Student: What is the target, and where does the binder sit on it?

Tutor: It is a bacterial hydrogenase maturation protease. The site spans a strand, neighbouring helices and loops, mixing hydrophobic side chains with many charged ones. Every structure and every effect on binding here is computed by a prediction model, not measured.

Student: The target sequence is: MKAERKRPRILVVGLGNLLLRDDGVGVHAVRALREKPLPRILCAEVGTAVLDSLHLLSWADKVLAIDAMAAGSKPGTVYSFGVMDVAENRAPASLHELGLLSALRFLPRKTKTEIRILGIEPEIIEYGLELTPAVRQALPRVTQAAKEIVALWKN

The starting binder, our first parent sequence, is: GLTIAEIMPGAKEYLREQLRKAFEKDGKKIKGLTEAEVRRLMTKILFEFLRKEEKKLKEEGEDLDEIDDFVDDENMEKLFKEFMKEYEKKRR

Predicted complex (target, then binder):
Amino acid sequence: MKAERKRPRILVVGLGNLLLRDDGVGVHAVRALREKPLPRILCAEVGTAVLDSLHLLSWADKVLAIDAMAAGSKPGTVYSFGVMDVAENRAPASLHELGLLSALRFLPRKTKTEIRILGIEPEIIEYGLELTPAVRQALPRVTQAAKEIVALWKN
Amino acid sequence: GLTIAEIMPGAKEYLREQLRKAFEKDGKKIKGLTEAEVRRLMTKILFEFLRKEEKKLKEEGEDLDEIDDFVDDENMEKLFKEFMKEYEKKRR
């Protein structure tokens, strides 16, 4: 009889550049999540260092990526979608998502990793450490959505 | 298989030893790391340890529940607090 993993390995990654204002929203969201740790959930500030995170991506069964996504809505709009939706769109909405998807192709034949993306519409992407008010005000909705997604995955 | 109580002491010892070796090998570079870089270093070392333990359990036909229960933000922060203390001590 061979051992099988009963529970998924859940990873939440924050993508984006903290030095480019709203581009860093994914990292800010992960920082907020880590303030109140959830059992069996690992959160990582990946930022722009996707290749330095291959060991985490290789480990995980379920990946939630939180990232800035310019898709034409009001600043602070939250998008939620799966990897199949991204693949069918032919092009990722952000450079960070492209980097993540490309990094996953480097992993040896891991066929069942589920990937979801929480995207947040940015207002300003330029040098600076602070989120705009509209994007900062979205953070509670983002962290709540993330908690709901990972809760579904734990069941 | 390993329990979560057994994993924590083993991880701490492995992290301590690998940090010592890193300082011996290239102390100048290691001393210059930011806190974020130290966390990434710890995380890479930890996952090396966990991968080795996972392999042993699979070869023995054991489940991976305790490893899966171990890997979360709470335990990572406990490990990082101790790793950072050791890093600061050796950096001085």

Should I expect Glu62→Ala with Asp69→Glu to boost binding? In the binder, loop residue Glu62 has no lasting target contact, while Asp69, in helix 4, forms a salt bridge with target Arg7.

Tutor: No, expect little change, so the parent sequence stays. Ala62 is also out of contact, and Glu69 keeps the bridge, although binder Asp65 lets go of Arg7. In this pose, either acid seems able to reach the arginine.

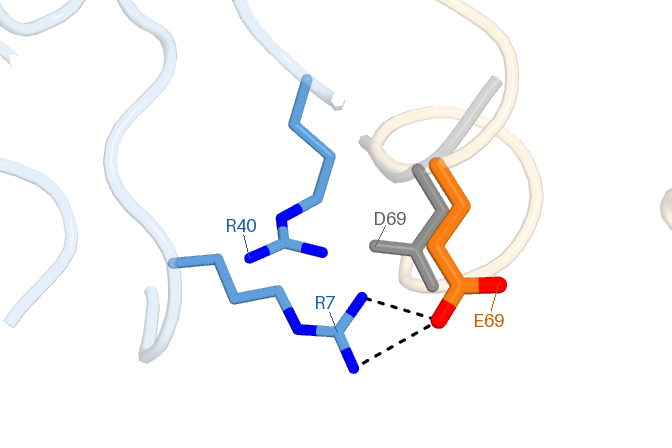
Asp69→Glu near target Arg7 and Arg40, with the old side chain gray, the new one orange and target residues blue. Only one of the repeated predictions is pictured each time, with dashes for its possible hydrogen bonds; the discussion ignores those that don't recur across predictions.

Student: Is Asp65→Asn expected to keep, gain or lose binding? This binder loop residue forms salt bridges with target Lys6 and Arg7, and also rests against Arg7 and hydrogen-bonds to its backbone.

Tutor: It is predicted to lose binding. Asn65 retains only the packing against Arg7, and elsewhere binder Lys44 parts from target Asp52. The amide has a similar shape but no charge, which probably suits this basic loop less well.

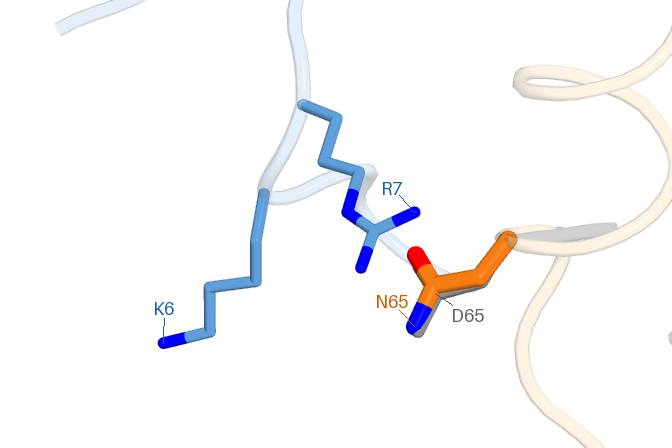
Asp65→Asn beside target Lys6 and Arg7.

Student: Verdict on Leu64→Asn with Glu74→Ser? Binder Leu64, in the loop, grazes target Arg5 and Arg9, and Glu74, in helix 5, grazes target Pro37.

Tutor: Predicted to be neutral, and neither is kept. Asn64 just brushes Arg9, and Ser74 just brushes Pro37. Presumably little is lost when one marginal contact replaces another.

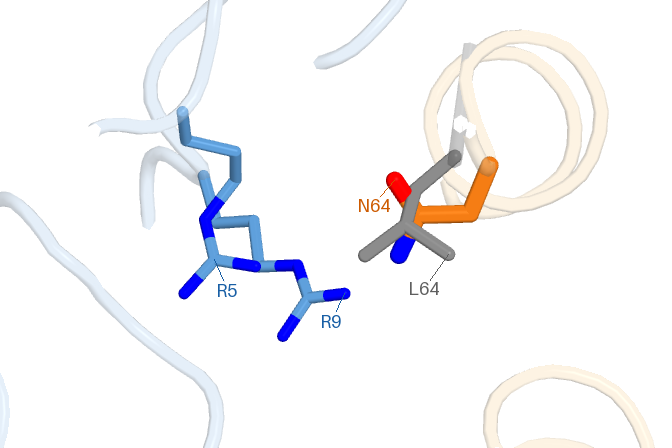
Leu64→Asn near target Arg5 and Arg9.

Student: Is Phe47→Tyr worth synthesizing if I go by predicted binding strength? Binder Phe47, in helix 3, lies against target Leu42, His55, Leu56 and Trp59.

Tutor: No, it is expected to bind far worse. The mutant cannot be placed on the target with confidence, so there are no new contacts to read. The added hydroxyl may be crowded, or lack a hydrogen-bond partner, in this largely hydrophobic patch.

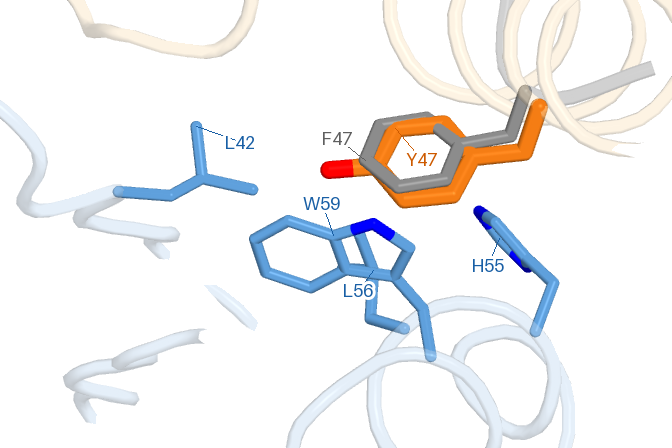
Phe47→Tyr with target Leu42, His55, Leu56 and Trp59.

Student: Which direction does predicted binding move with Asp73→Trp? Binder Asp73, in helix 5, touches target Arg34, Pro37, Leu42 and Cys43. It hydrogen-bonds to the Cys43 backbone, and its own backbone pairs with that of target Ile41.

Tutor: Sharply downward in the prediction, with no reliable pose. A small carboxylate can tuck against a strand and accept a backbone hydrogen bond. Tryptophan cannot take over that role and is probably too bulky here.

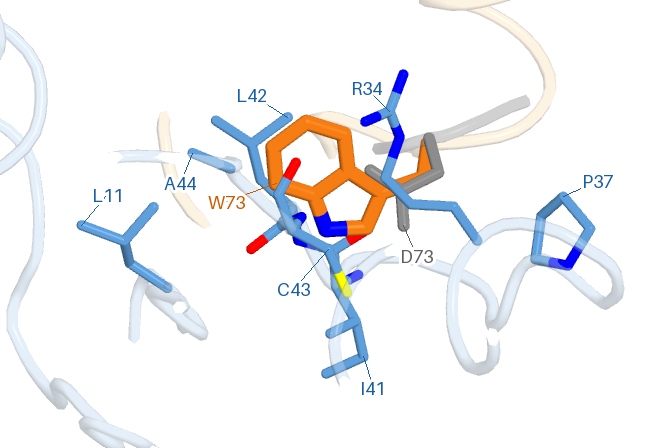
Asp73→Trp laid onto the parent's pose, with target residues including Arg34, Pro37, Ile41, Leu42 and Cys43.

Student: Should I expect Asp68→Leu with Glu74→Gln to boost binding? Binder Asp68, in helix 4, forms a salt bridge with target Arg9, and Glu74 only skims target Pro37.

Tutor: Yes, a large boost is predicted, and this mutant becomes the parent sequence. The pose shifts. Leu68 lies against target Trp59 and makes a backbone hydrogen bond with it, while Gln74 settles on target Pro37, Leu38 and Pro39. Target Arg9 loses its bridge to binder Glu54 but gains one to Asp69, plus a backbone hydrogen bond with Asp65, which gives up its bond to Arg7. Binder Arg39 now meets target Arg34, and Phe47 leaves target Leu42. Covering an aromatic ring and fitting a neutral side chain against a proline-rich loop could both help, so neither mutation gets sole credit.

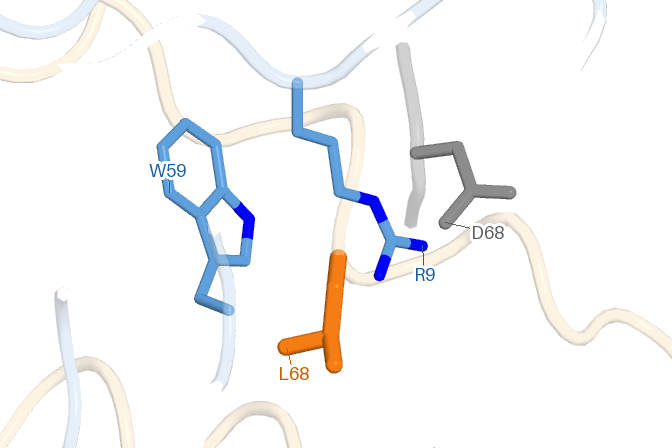
Asp68→Leu with target Arg9 and Trp59, the old binder laid onto the new pose.

Student: Is Arg40→Asp with Val71→Ile predicted to keep, gain or lose binding? Binder Arg40, in helix 3, hydrogen-bonds to the backbone of target Glu45, and loop residue Val71 sits on target Leu42 and Trp59.

Tutor: It is expected to keep about the same binding, so the parent stands. Ile71 covers the same two residues, Asp40 hardly reaches Glu45, and binder Asp73 loses a backbone bond to target Leu38. The arginine's bond looks dispensable and the extra methyl tolerable, unless their effects cancel.

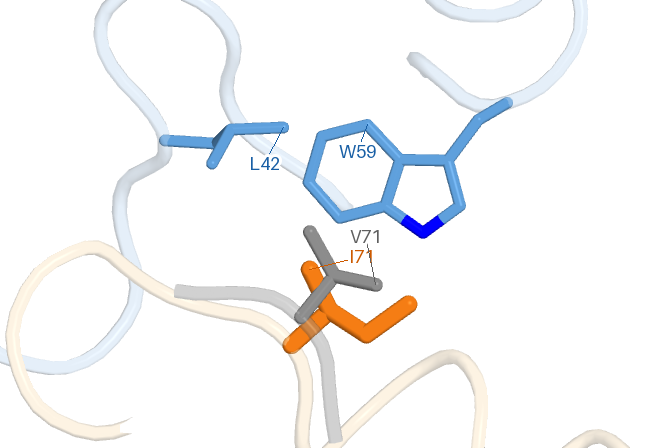
Val71→Ile against target Leu42 and Trp59.

Student: Verdict on Glu77→Asp? Binder Glu77, in helix 5, leans on target Pro37.

Tutor: Predicted to be detrimental. Asp77 still touches Pro37, but the binder loses Lys44's bridge to target Asp52 and Asp73's backbone bond to target Leu38. The shorter side chain may change how the binder sits, though the local contact does not explain the decline.

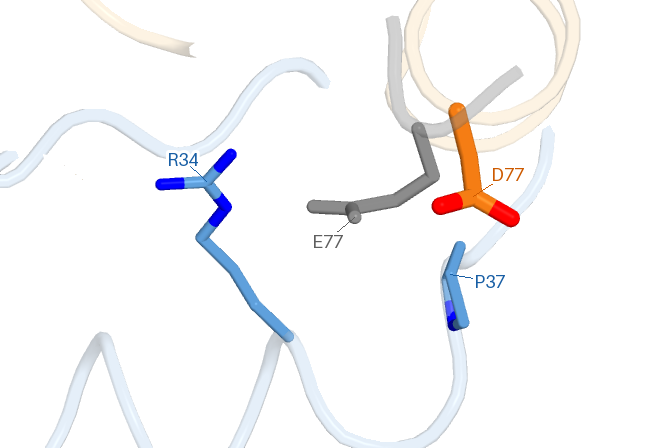
Glu77→Asp near target Arg34 and Pro37.

Student: Is Lys44→Arg with Leu68→Ala worth making if my goal is higher predicted affinity? Binder Lys44, in helix 3, bridges to target Asp52 and lies along target His55, while Leu68 packs and hydrogen-bonds with target Trp59.

Tutor: No, it is predicted to bind much worse. Arg44 scarcely meets Asp52 and His55, and Ala68 leaves Trp59, just skimming target Arg7 and Arg9. The pose shifts partway back: binder Glu54 pairs with Arg9 again and Asp65 with Arg7, while Asp69 loses Arg9. Alanine may be too small to cover the tryptophan, and arginine may fit poorly despite its charge, but the two effects cannot be separated.

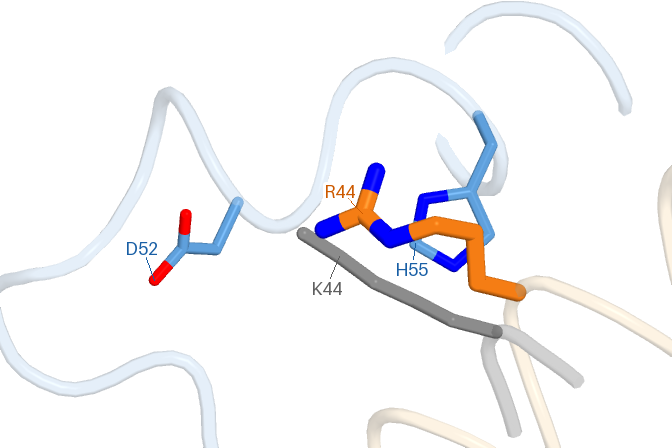
Lys44→Arg beside target Asp52 and His55.

Student: Which way does computed binding move with Lys44→Ala alone, at the binder position that holds target Asp52 and His55?

Tutor: The prediction moves steeply downward, and no dependable complex emerges. Alanine removes both the positive charge and the long chain lying against the histidine, and either could matter.

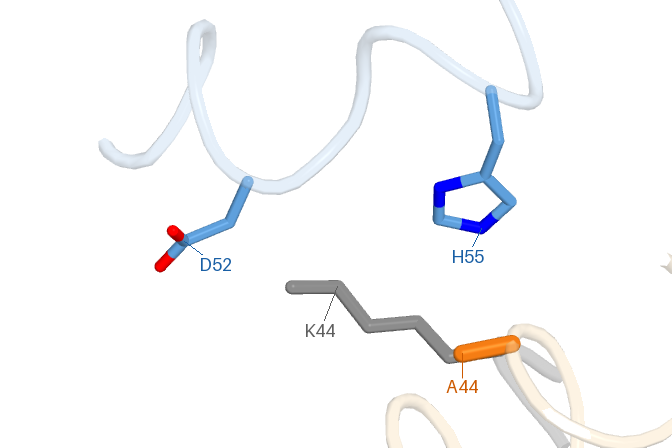
Lys44→Ala with target Asp52 and His55.

Student: Should I expect a boost from Lys44→Ser, replacing that same partner of target Asp52 and His55 with a small polar residue?

Tutor: No, expect a large decline, again without a trustworthy pose. Polarity alone appears insufficient. Lysine's combination of reach, flexibility and charge probably suits this spot, which would also fit arginine's poor contact.

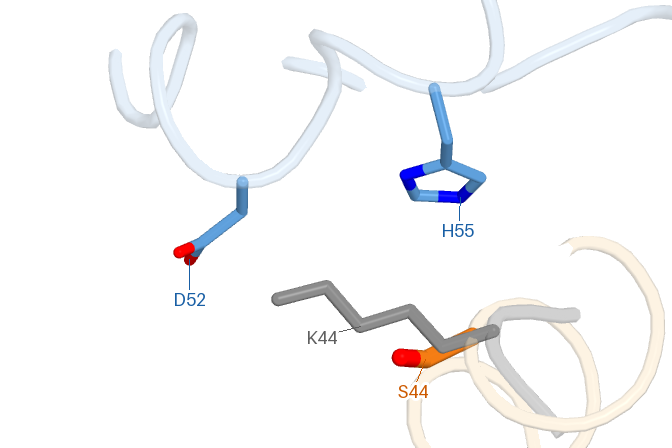
Lys44→Ser with target Asp52 and His55.

Student: Is Asp65→Glu with Glu77→Gln expected to keep, gain or lose binding? Binder Asp65 now makes a backbone hydrogen bond with target Arg9, and Glu77 rests on target Pro37.

Tutor: It is predicted to lose a great deal, and its placement is uncertain. One mutation lengthens an acid and the other neutralizes one. Either could be responsible, since a different substitution at each position also lowers predicted binding.

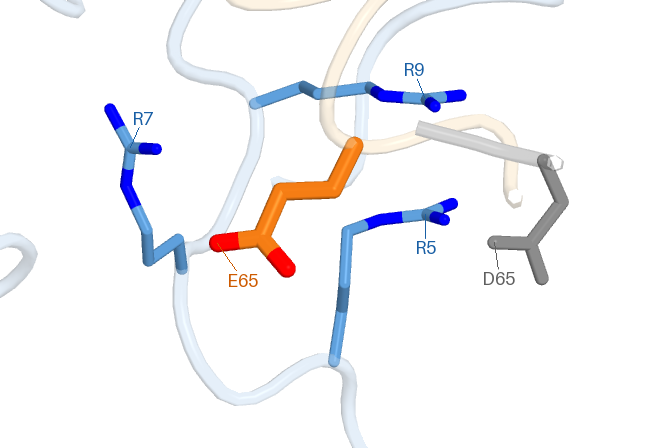
Asp65→Glu laid onto the parent's pose, near target Arg5, Arg7 and Arg9.

Student: Verdict on Phe47→Met? In the current parent, this binder ring contacts target His55, Leu56 and Trp59.

Tutor: Strongly detrimental in the prediction, with no convincing pose. Methionine is hydrophobic, but flexible and without a flat face. Taken with the tyrosine mutant, this suggests the patch wants an aromatic ring with no polar tip.

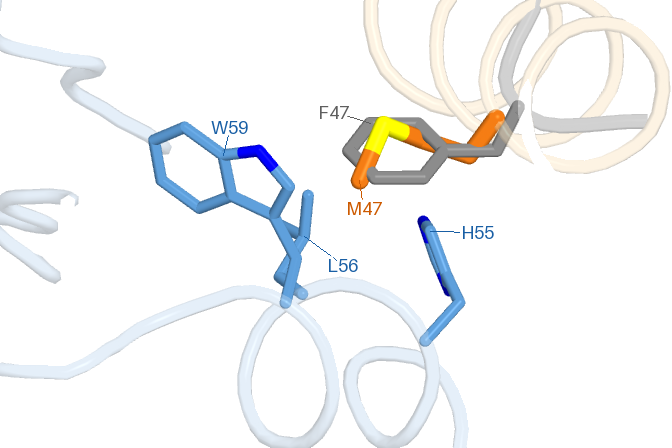
Phe47→Met with target His55, Leu56 and Trp59.

Student: Would Asp69→Gln be worth synthesizing, judging by its predicted affinity? Binder Asp69 currently forms a salt bridge with target Arg9.

Tutor: No, it is expected to bind far worse, and the model finds no secure placement. Glutamine is longer and uncharged, so it cannot preserve the bridge. That pairing may be an anchor of the shifted pose.

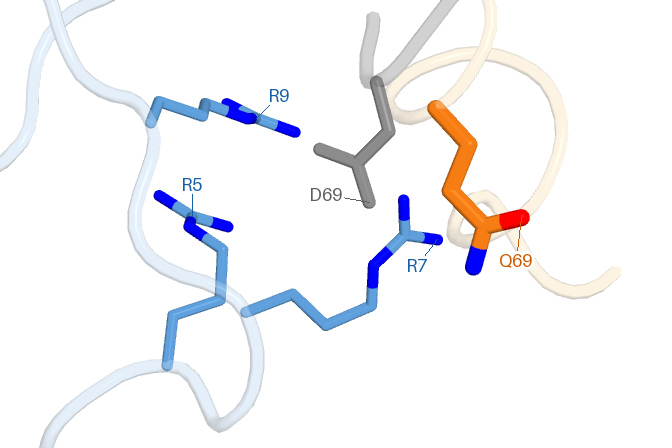
Asp69→Gln laid onto the parent's pose, near target Arg5, Arg7 and Arg9.

Student: Which direction does modelled binding take with Asp69→Glu plus Gln74→Ile? Binder Asp69 pairs with target Arg9, and Gln74 lies over target Pro37, Leu38 and Pro39.

Tutor: Far downward in the prediction, with the pose unresolved. Branched isoleucine may fit that loop badly. Glu69 appears tolerated in the starting binder, but its partner there is Arg7, so its extra length could still be a problem here.

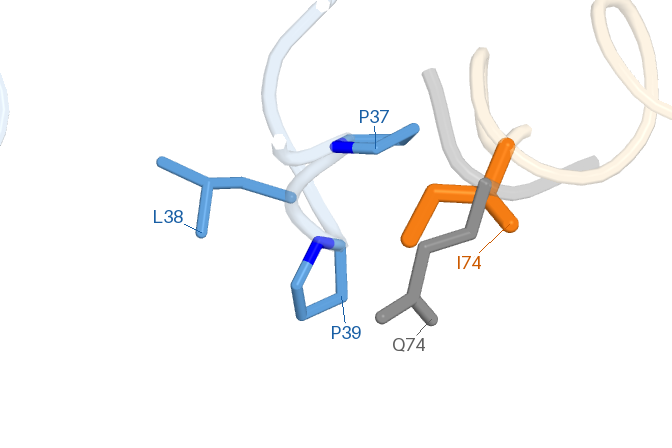
Gln74→Ile laid onto the parent's pose, with target Pro37, Leu38 and Pro39.

Student: Should I expect Val71→Ile with Asp72→Thr to boost binding? Binder Val71 contacts target Leu42 and Trp59. Its loop neighbour Asp72 touches target Pro39, Arg40 and Ile41, and hydrogen-bonds to that arginine's backbone.

Tutor: No, expect a steep decline and no credible pose. Since Ile71 is tolerated in another mutant of this parent, suspicion falls on Thr72, although it is not tested alone. A branched, neutral side chain may be unable to replace the carboxylate at the target's backbone.

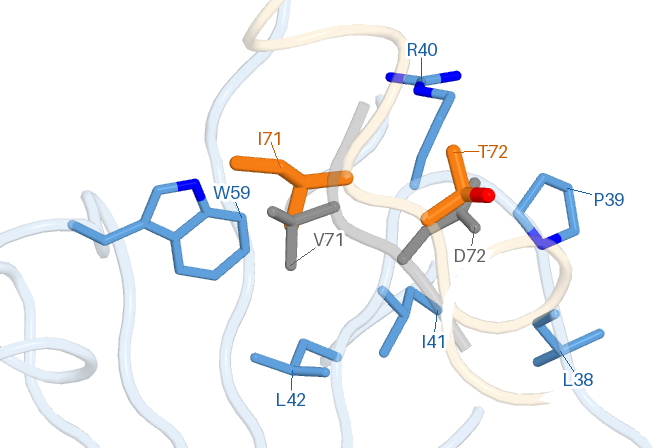
Val71→Ile and Asp72→Thr laid onto the parent's pose, with target residues including Pro39, Arg40, Leu42 and Trp59.

Student: Is Arg40→Lys with Asp69→Gln expected to keep, gain or lose binding? Binder Arg40 bonds to the backbone of target Glu45, and Asp69 bridges to target Arg9.

Tutor: It is predicted to lose heavily, with no well-defined complex. Gln69 alone gives a similar prediction, so it could account for the whole loss. We learn little about Lys40 except that it offers no rescue.

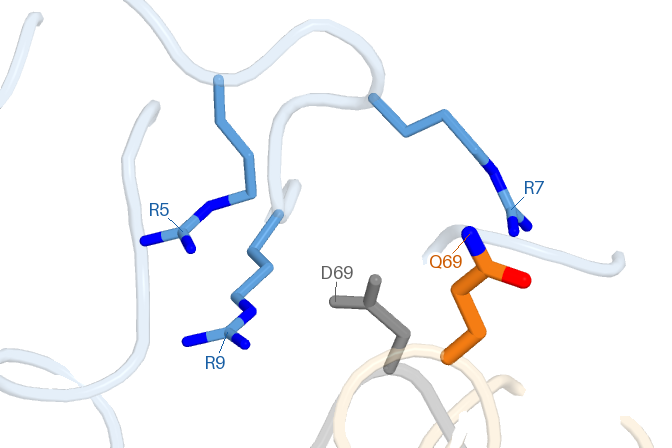
Asp69→Gln laid onto the parent's pose, beside target Arg5, Arg7 and Arg9.

Student: Verdict on Ala36→Ser? Binder Ala36, in helix 3, makes only glancing contact with target Glu45.

Tutor: Predicted to be beneficial, and it is carried forward. Ser36 hydrogen-bonds to target Arg31 and Glu45. A hydroxyl can both accept and donate, so it probably satisfies these oppositely charged neighbours while adding little bulk.

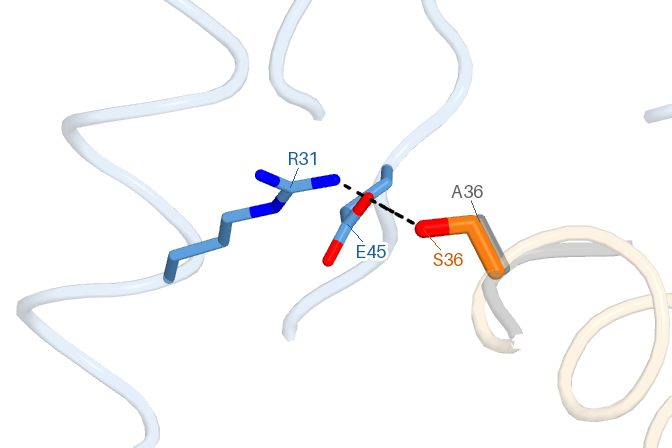
Ala36→Ser with target Arg31 and Glu45.

Student: Which design is best overall?

Tutor: That last mutant, combining Ala36→Ser, Asp68→Leu and Glu74→Gln. Its interface is confidently modelled, and it is predicted to bind far better than the start. Its sequence is: GLTIAEIMPGAKEYLREQLRKAFEKDGKKIKGLTESEVRRLMTKILFEFLRKEEKKLKEEGEDLDEILDFVDDQNMEKLFKEFMKEYEKKRR

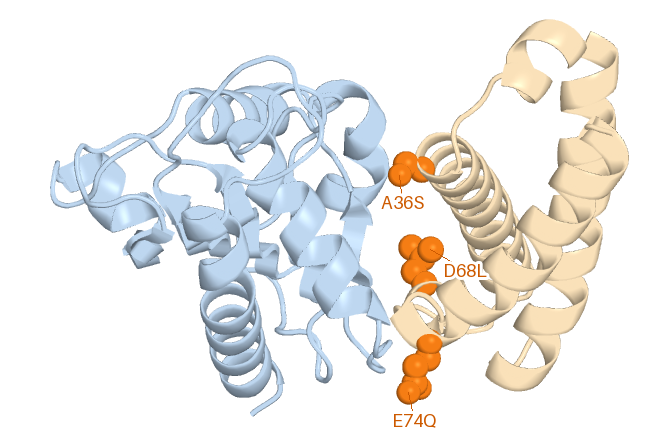
The final complex, with the target pale blue, the binder pale orange and side chains differing from the start as orange spheres.

Student: So what does this target want from a binder?

Tutor: The predictions favor a hydrophobic centre with closely fitted polar contacts around it. Binder Phe47 covers target His55, Leu56 and Trp59, with Leu68 and Val71 also against that tryptophan. Binder Lys44 reaches target Asp52, while the short acids Asp65 and Asp69 face target Arg5 and Arg9. Binder Asp72, Asp73 and Gln74 hydrogen-bond along the target backbone between Pro37 and Cys43, with Glu77 resting on Pro37, and Ser36 links target Arg31 and Glu45.

They argue against replacing Phe47 with tyrosine or methionine, shortening Lys44 or Glu77, neutralizing Asp65 or Asp69, and adding bulk at Asp73. Paired mutants also suggest caution with Arg44, Ala68, Thr72 and Ile74. Binder positions 40, 62 and 64 look more forgiving, but at the main contacts even a chemically similar side chain often lowers predicted binding.